The target is a phage baseplate plug family protein from Arcobacteraceae, possibly a single domain of it.

Target sequence: MIKIPIEADPNQSFPVPFENDLIYISLKYKFSGWYMDIKYGDKARNGIRLCSRVLLLKGLNLPFEIIIDDKGLELDPFSLNCFSDGLFDFNIFEREDMEDIRGYDVR

Starting nanobody, numbered sequentially along the chain: QVQLVESGGGLVQPGGSLRLSCAASGFTSSINGMAWFRQAPGKEREGVSWLLVSSDGTTYVDSVKDRFTISRHNANNTVYLQMNMLKPEDTAIYYCAAISGNYYSTREDYFDYWGQGTQVTVSS

Predicted starting complex, target first:
Amino acid sequence: MIKIPIEADPNQSFPVPFENDLIYISLKYKFSGWYMDIKYGDKARNGIRLCSRVLLLKGLNLPFEIIIDDKGLELDPFSLNCFSDGLFDFNIFEREDMEDIRGYDVR
Amino acid sequence: QVQLVESGGGLVQPGGSLRLSCAASGFTSSINGMAWFRQAPGKEREGVSWLLVSSDGTTYVDSVKDRFTISRHNANNTVYLQMNMLKPEDTAIYYCAAISGNYYSTREDYFDYWGQGTQVTVSS
């Protein structure tokens, strides 16, 4: 599992290297919510609302998954600063970690 | 005590090659992100290449893509930067850097540990 620090920037894009390619992530903050576009190889998903304890990439058949940890708040990410303030973690679960997802309280 | 020690710098002609090494020691926790940064005279320090240790994933700044290769030795905490087709604009002090713990970033501010640097000079 890898944590990605999320800055309080309402428009940001960054790559995360994974195996022989890059995971392209674009994040936007709008209307009291965070939204993600993601691309890896020939697979993409746009406009994903960041919700806590959800398999955000379900159905893409990727060798990784993204889950937002709400740290017990029972809230979805709700402000520009909520990640940078440490209220939520943005977690990528890699191939070896995919079996650990069964231990998460997923909605 | 945590240490990163770079080696392999030197003087080389344009079109030449160098291999930098970074030996990491004294870490009590896993290292997840390792990178090479460089600082040319009169310029700000910039990222060159990044390694995500857990997946062996790599990324590069565009100016070195296809010329430089970051890699690691799987038996120890040694990271390499193979630099091919060197150009005068690659002249800089090269720094090895590491992120401790289980997070990844390309931003300089998230690198907790730094080596002393090794000079690379590309000149005819």

All structures and changes in binding described here were predicted by computation, and none was confirmed by measurement.

## Phenylalanine at 57

For G57→F, the prediction was weaker binding than the parent, here the starting nanobody. The binder's G57, in CDR2, had only grazed target P17 and E19, and with phenylalanine there the complex could not be modelled reliably. The site may have lacked room for a side chain, or the loop may have needed a backbone shape that glycine adopts easily.

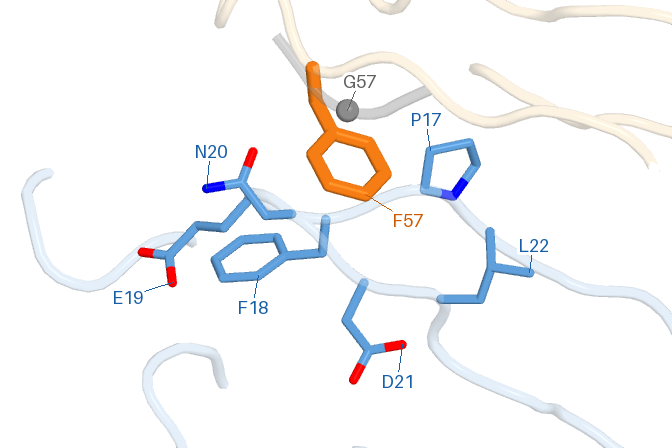
G57→F near target P17, F18, E19 and L22, with the old side chain in gray, the new one in orange and target residues in blue. In every panel, a dashed line is a polar contact in that particular model; the description keeps to bonds found in a majority of the models.

## Glutamate at 104

If Y104→E were made, the model indicated, binding would probably be compromised. In the parent, this CDR3 tyrosine hydrogen-bonded backbone to backbone with target K3 and lay against target I4, V16 and P17. The variant had no dependable placement, plausibly because glutamate gave up the ring and brought a charge to a nonpolar patch.

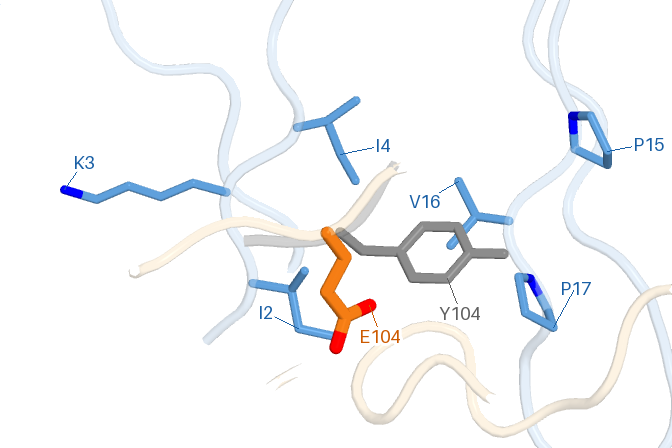
Y104→E laid onto the parent's pose, near target K3, I4, V16 and P17.

## Valine at 104

Introduced into the parent, Y104→V produced a predicted loss in binding. Valine kept the position hydrophobic, yet no trustworthy complex emerged. Its short, branched side chain probably could not span target I4, V16 and P17 as the tyrosine had, which suggested that size and shape mattered as well as nonpolar character.

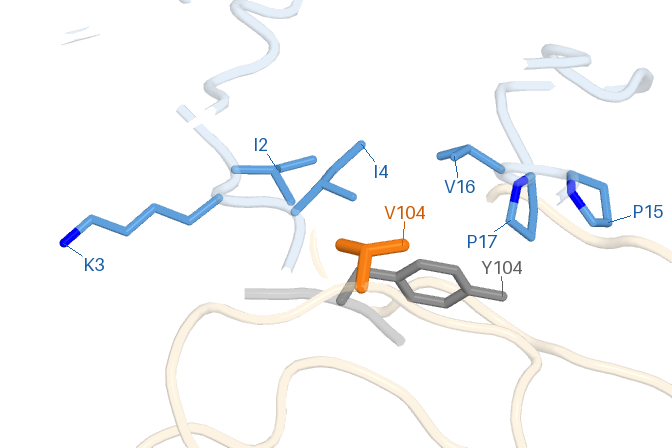
Y104→V near target K3, I4, V16 and P17.

## Tyrosine at 57

Relative to the parent, G57→Y made the modelled interaction weaker. Glycine's slight contact with target P17 and E19 again gave way to an uncertain binding mode. Adding a hydroxyl to the ring offered no rescue, consistent with a problem of space or loop shape.

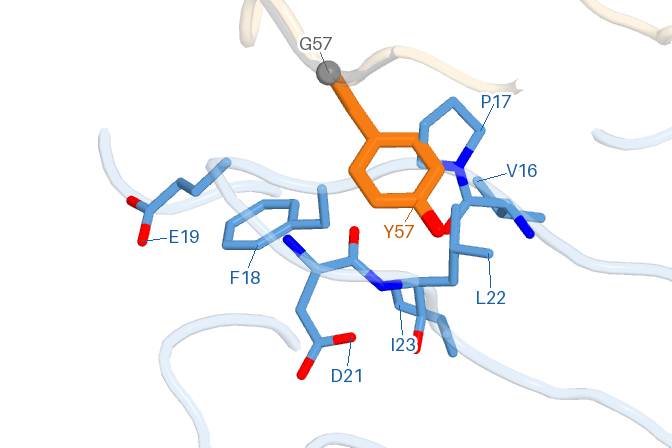
G57→Y laid onto the parent's pose, near target P17, F18, E19 and L22.

## Lysine at 54

S54→K left predicted binding about the same as the parent's. The CDR2 serine had hydrogen-bonded to target E94, whereas lysine rested against target I2 and E94 and formed a salt bridge with target D97. Meanwhile, the binder's S105 lost its contact with target P5. The gains and losses may have cancelled, and the edit was not kept.

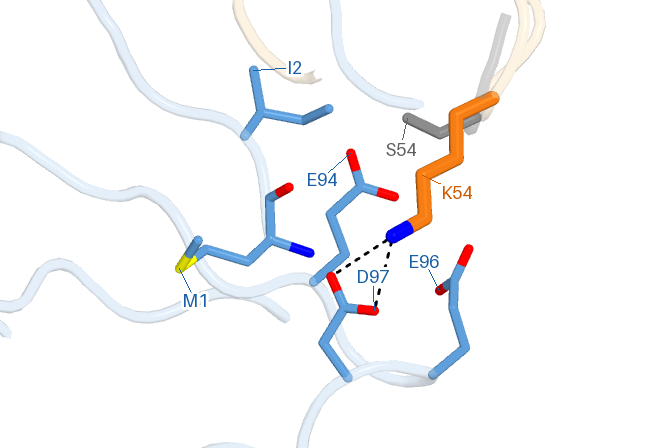
S54→K near target I2, E94 and D97.

## Arginine at 110

With Y110→R, binding would probably improve, according to the model. The CDR3 tyrosine had leaned on target P5 and E7 and hydrogen-bonded to E7. Arginine retained the P5 contact and formed a salt bridge with E7, which the binder's R107 had also engaged in the starting design. Its long chain and positive tip appeared to suit a proline lying close to an acid. The binder's D109 now sat near E7 too, a potentially repulsive pairing. This variant became the parent.

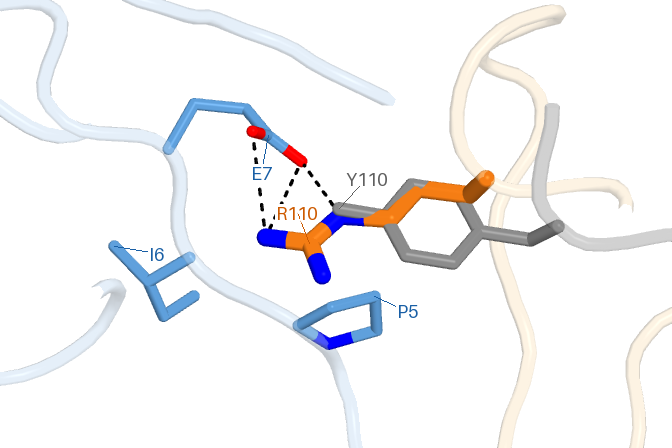
Y110→R near target P5, I6 and E7.

## Aspartate at 105

Placed in the new parent, S105→D produced a large loss in predicted binding. The CDR3 serine had nestled against target P5, but the aspartate variant could not be positioned with confidence. The larger side chain may have crowded the proline, and its negative charge would have been a poor match for nearby target E7.

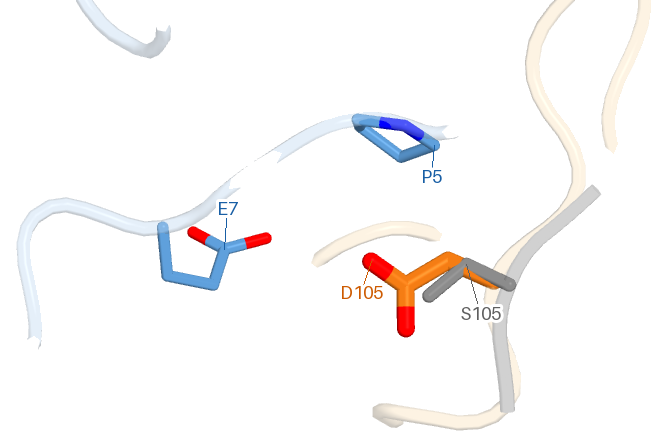
S105→D laid onto the parent's pose, near target P5 and E7.

## Tyrosine at 102

Compared with the parent, N102→Y made the computed interaction much weaker. This CDR3 asparagine had hydrogen-bonded to the backbone of target M1, and its own backbone had paired with that of target K3. The variant yielded no reliable complex. A compact amide is well suited to bonding with exposed backbone, and the bulky ring may have both lost that bond and disturbed the pairing with the target's first strand.

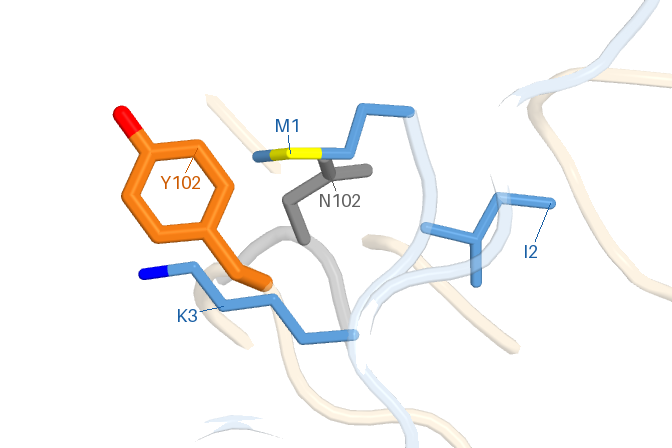
N102→Y laid onto the parent's pose, near target M1, I2 and K3.

## Alanine at 57

The prediction for G57→A was much weaker binding than the parent. Glycine had only brushed target P17, yet adding a single methyl group left the binder's placement unresolved. So small a contact did not explain so large an effect. The likelier reading was that CDR2 needed glycine's backbone freedom, or had almost no clearance here.

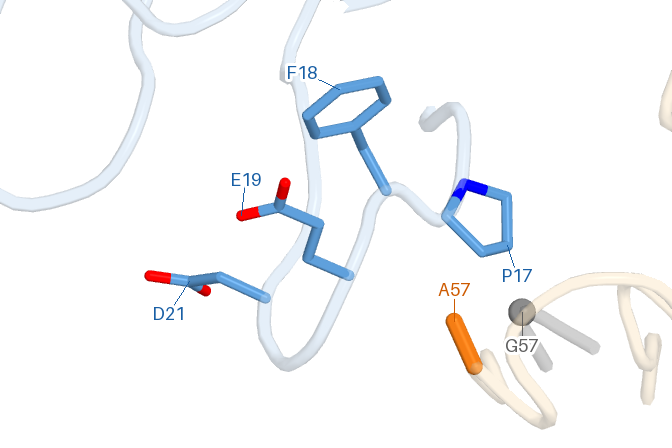
G57→A near target P17, F18, E19 and D21.

## Isoleucine at 105

If S105→I were made, predicted binding would probably be severely compromised. A hydrophobic side chain can be a good partner for proline, but replacing the serine beside target P5 gave no convincing model of the complex. Since aspartate and isoleucine differ sharply in polarity and both exceed serine in size, limited space was the simplest shared explanation.

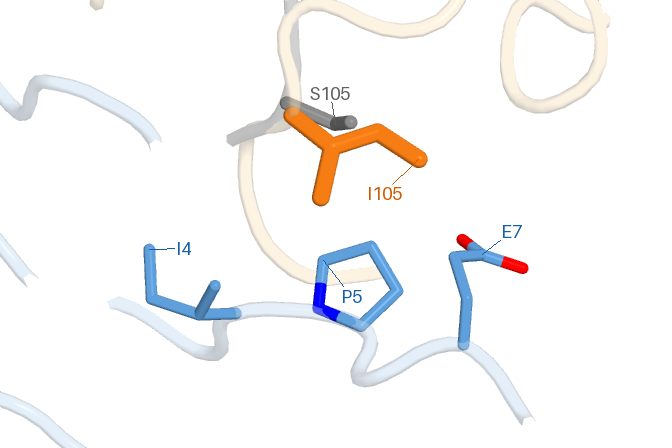
S105→I laid onto the parent's pose, near target I4, P5 and E7.

## Proline at 59

Introduced into the parent, T59→P caused a steep drop in predicted binding. The CDR2 threonine had made only glancing contact with target P15, P17 and L22, and the variant had no well-defined binding mode. Proline removes a backbone hydrogen-bond donor and restricts the chain, so it may have distorted the end of CDR2.

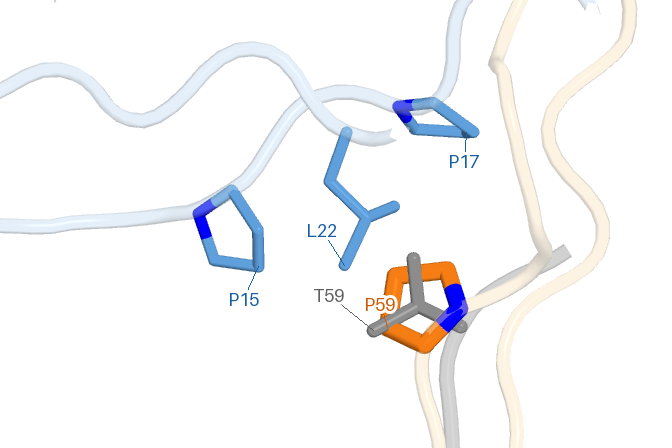
T59→P laid onto the parent's pose, near target P15, P17 and L22.

## Lysine at 57, isoleucine at 59

Relative to the parent, G57→K + T59→I made the modelled interaction far weaker. Both original residues had lightly touched target P17, with T59 also skimming target P15 and L22, and no dependable complex was obtained after the change. The result matched the earlier replacements of G57, but the two edits could not be separated, leaving the effect of isoleucine unknown.

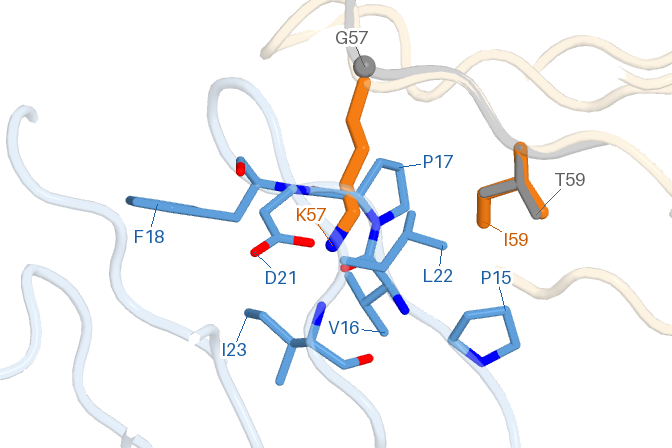
G57→K + T59→I laid onto the parent's pose, near target P15, P17, D21 and L22.

## Proline at 57

G57→P was predicted to bind far more weakly than the parent. The faint contact with target P17 was replaced by an uncertain pose. Proline has the most restricted backbone of any residue and glycine the least, so this result fitted the idea that CDR2 relied on a conformation favored by glycine.

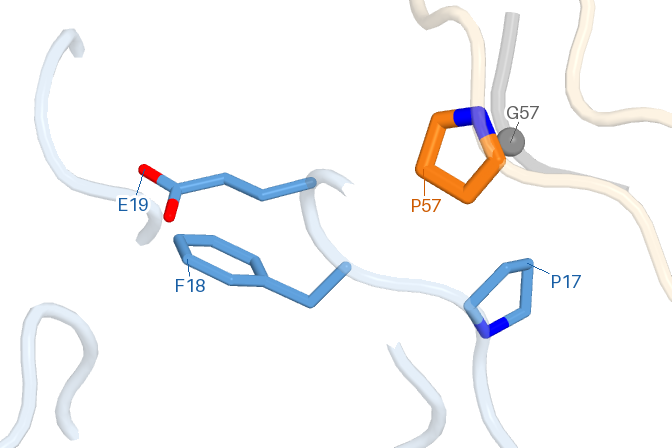
G57→P laid onto the parent's pose, near target P17, F18 and E19.

## Isoleucine at 106

If T106→I were made, the model suggested, binding would probably be almost untouched. Threonine and isoleucine alike only skirted target F14 and P15. This CDR3 position seemed too peripheral for the extra hydrophobic surface to be buried usefully, and the parent was retained.

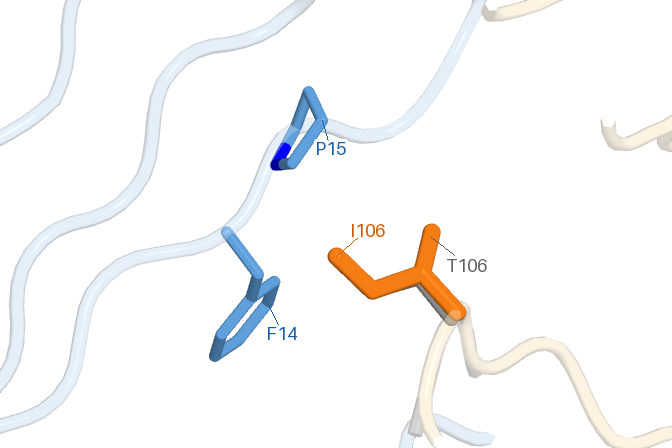
T106→I near target F14 and P15.

## Glycine at 55, tyrosine at 110

Made together in the parent, S55→G + R110→Y produced a large predicted loss in binding. The CDR2 serine had grazed target P17, while the arginine had contacted target P5 and formed a salt bridge with E7. The variant could not be placed reliably. Restoring tyrosine undid the earlier gain, but the starting design had adopted a defined pose with that same tyrosine. Glycine may therefore have contributed by loosening CDR2, although the share of each edit was unclear.

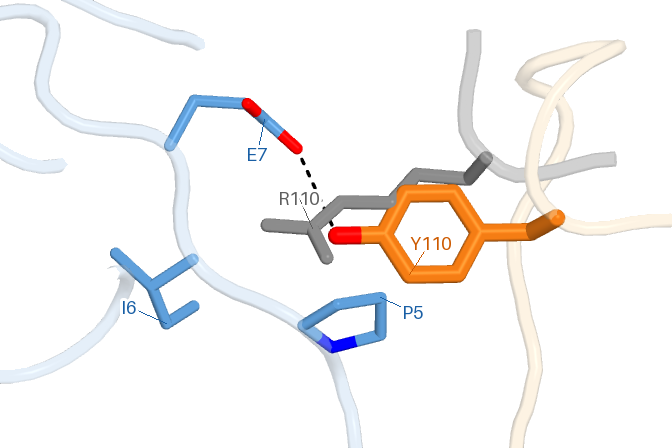
R110→Y near target P5, I6 and E7.

## Arginine at 104

Compared with the parent, Y104→R made the predicted interaction much weaker. The tyrosine's backbone bond to target K3 and its packing against target I4, V16 and P17 gave way to an unresolved complex. Arginine had length, but its charged tip was presumably ill suited to that nonpolar surface. Together with glutamate and valine, it pointed to a need for a broad, uncharged ring.

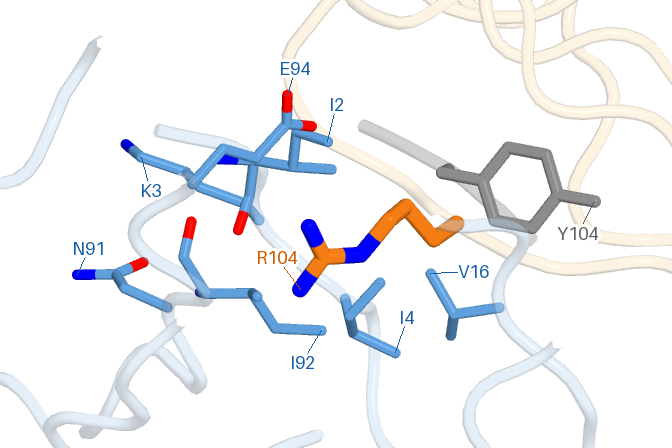
Y104→R laid onto the parent's pose, near target I2, K3, I4 and V16.

## Serine at 109

For D109→S, the prediction was improved binding over the parent. The CDR3 aspartate had sat close to the like-charged target E7, whereas serine made no persistent contact with the target. The gain probably came from removing repulsion near the acid engaged by the binder's R110, with no new bond required. This variant became the parent.

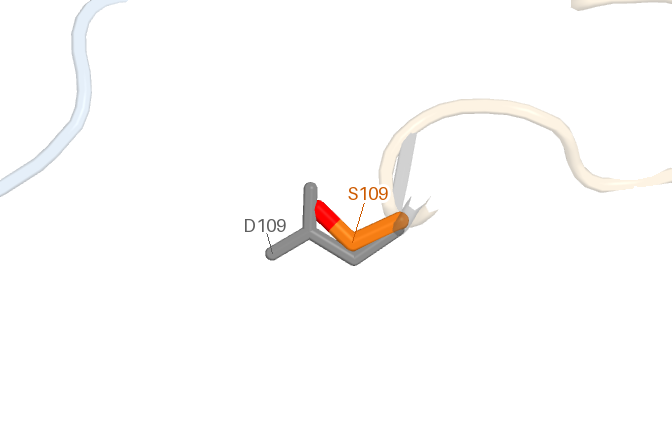
D109→S, with no target residue close enough to be drawn.

## Alanine at 55, leucine at 99

With S55→A + I99→L, modelled binding would probably improve on the parent's. Serine 55 had only brushed target P17 and E94. Alanine sat against target F18, and its backbone hydrogen-bonded to target E94 and to the backbone of target E19. The binder's S54 also regained its hydrogen bond to E94, and T59 settled against target P17.

Position 99, in CDR3, had no lasting target contact as either isoleucine or leucine. The new contacts suggested a better seated CDR2, with a small nonpolar side chain suiting F18, but leucine could have helped indirectly, and neither edit was tested alone. Both were kept.

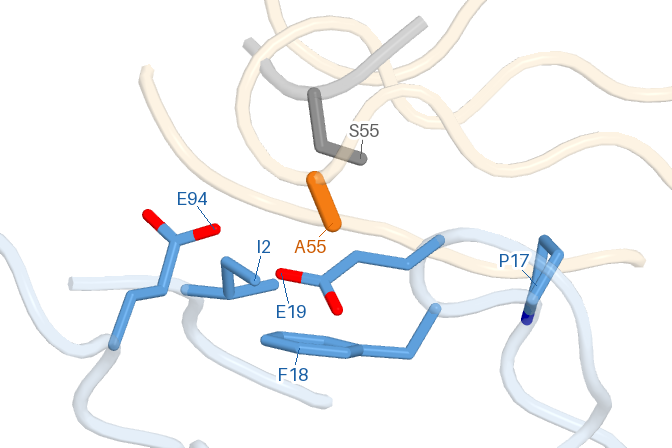
S55→A near target P17, F18, E19 and E94.

## The resulting design

The last variant was the best overall. It carried S55→A + I99→L + D109→S + Y110→R, had a confidently modelled interface, and was predicted to bind far better than the starting nanobody.

Final sequence: QVQLVESGGGLVQPGGSLRLSCAASGFTSSINGMAWFRQAPGKEREGVSWLLVSADGTTYVDSVKDRFTISRHNANNTVYLQMNMLKPEDTAIYYCAALSGNYYSTRESRFDYWGQGTQVTVSS

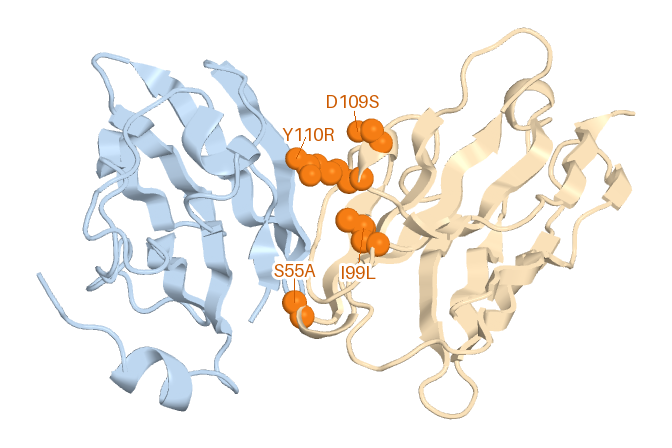
The whole final complex, with the target in pale blue, the binder in pale orange and the side chains that differ from the start as orange spheres.

## What the target wants from a binder

The predictions favored a CDR3 that paired with the target's first strand and covered the adjoining nonpolar patch. Binder N102 and Y104 bonded to the backbone of target K3, and Y103 lay against that residue. The preferred side chains were a compact amide at 102, a small residue at 105 beside target P5, and tyrosine at 104 to cover target I4, V16 and P17. Around target E7, the models favored positive charge, supplied by binder R107 and R110, with a neutral residue at 109.

In CDR2, the favored arrangement had L52 against target I2 and P17, S54 bonded to target E94, and T59 against P17. Alanine at 55, adopted together with leucine at 99, met target F18 and added backbone hydrogen bonds. Glycine was preferred at 57 over every replacement tried, despite its minimal contact.

The predictions argued against replacing G57, adding bulk at 102 or 105, putting a charged or short side chain at 104, introducing proline at 59, and leaving an acid near target E7. Lysine at 54 and isoleucine at 106 were tolerated but offered no predicted gain.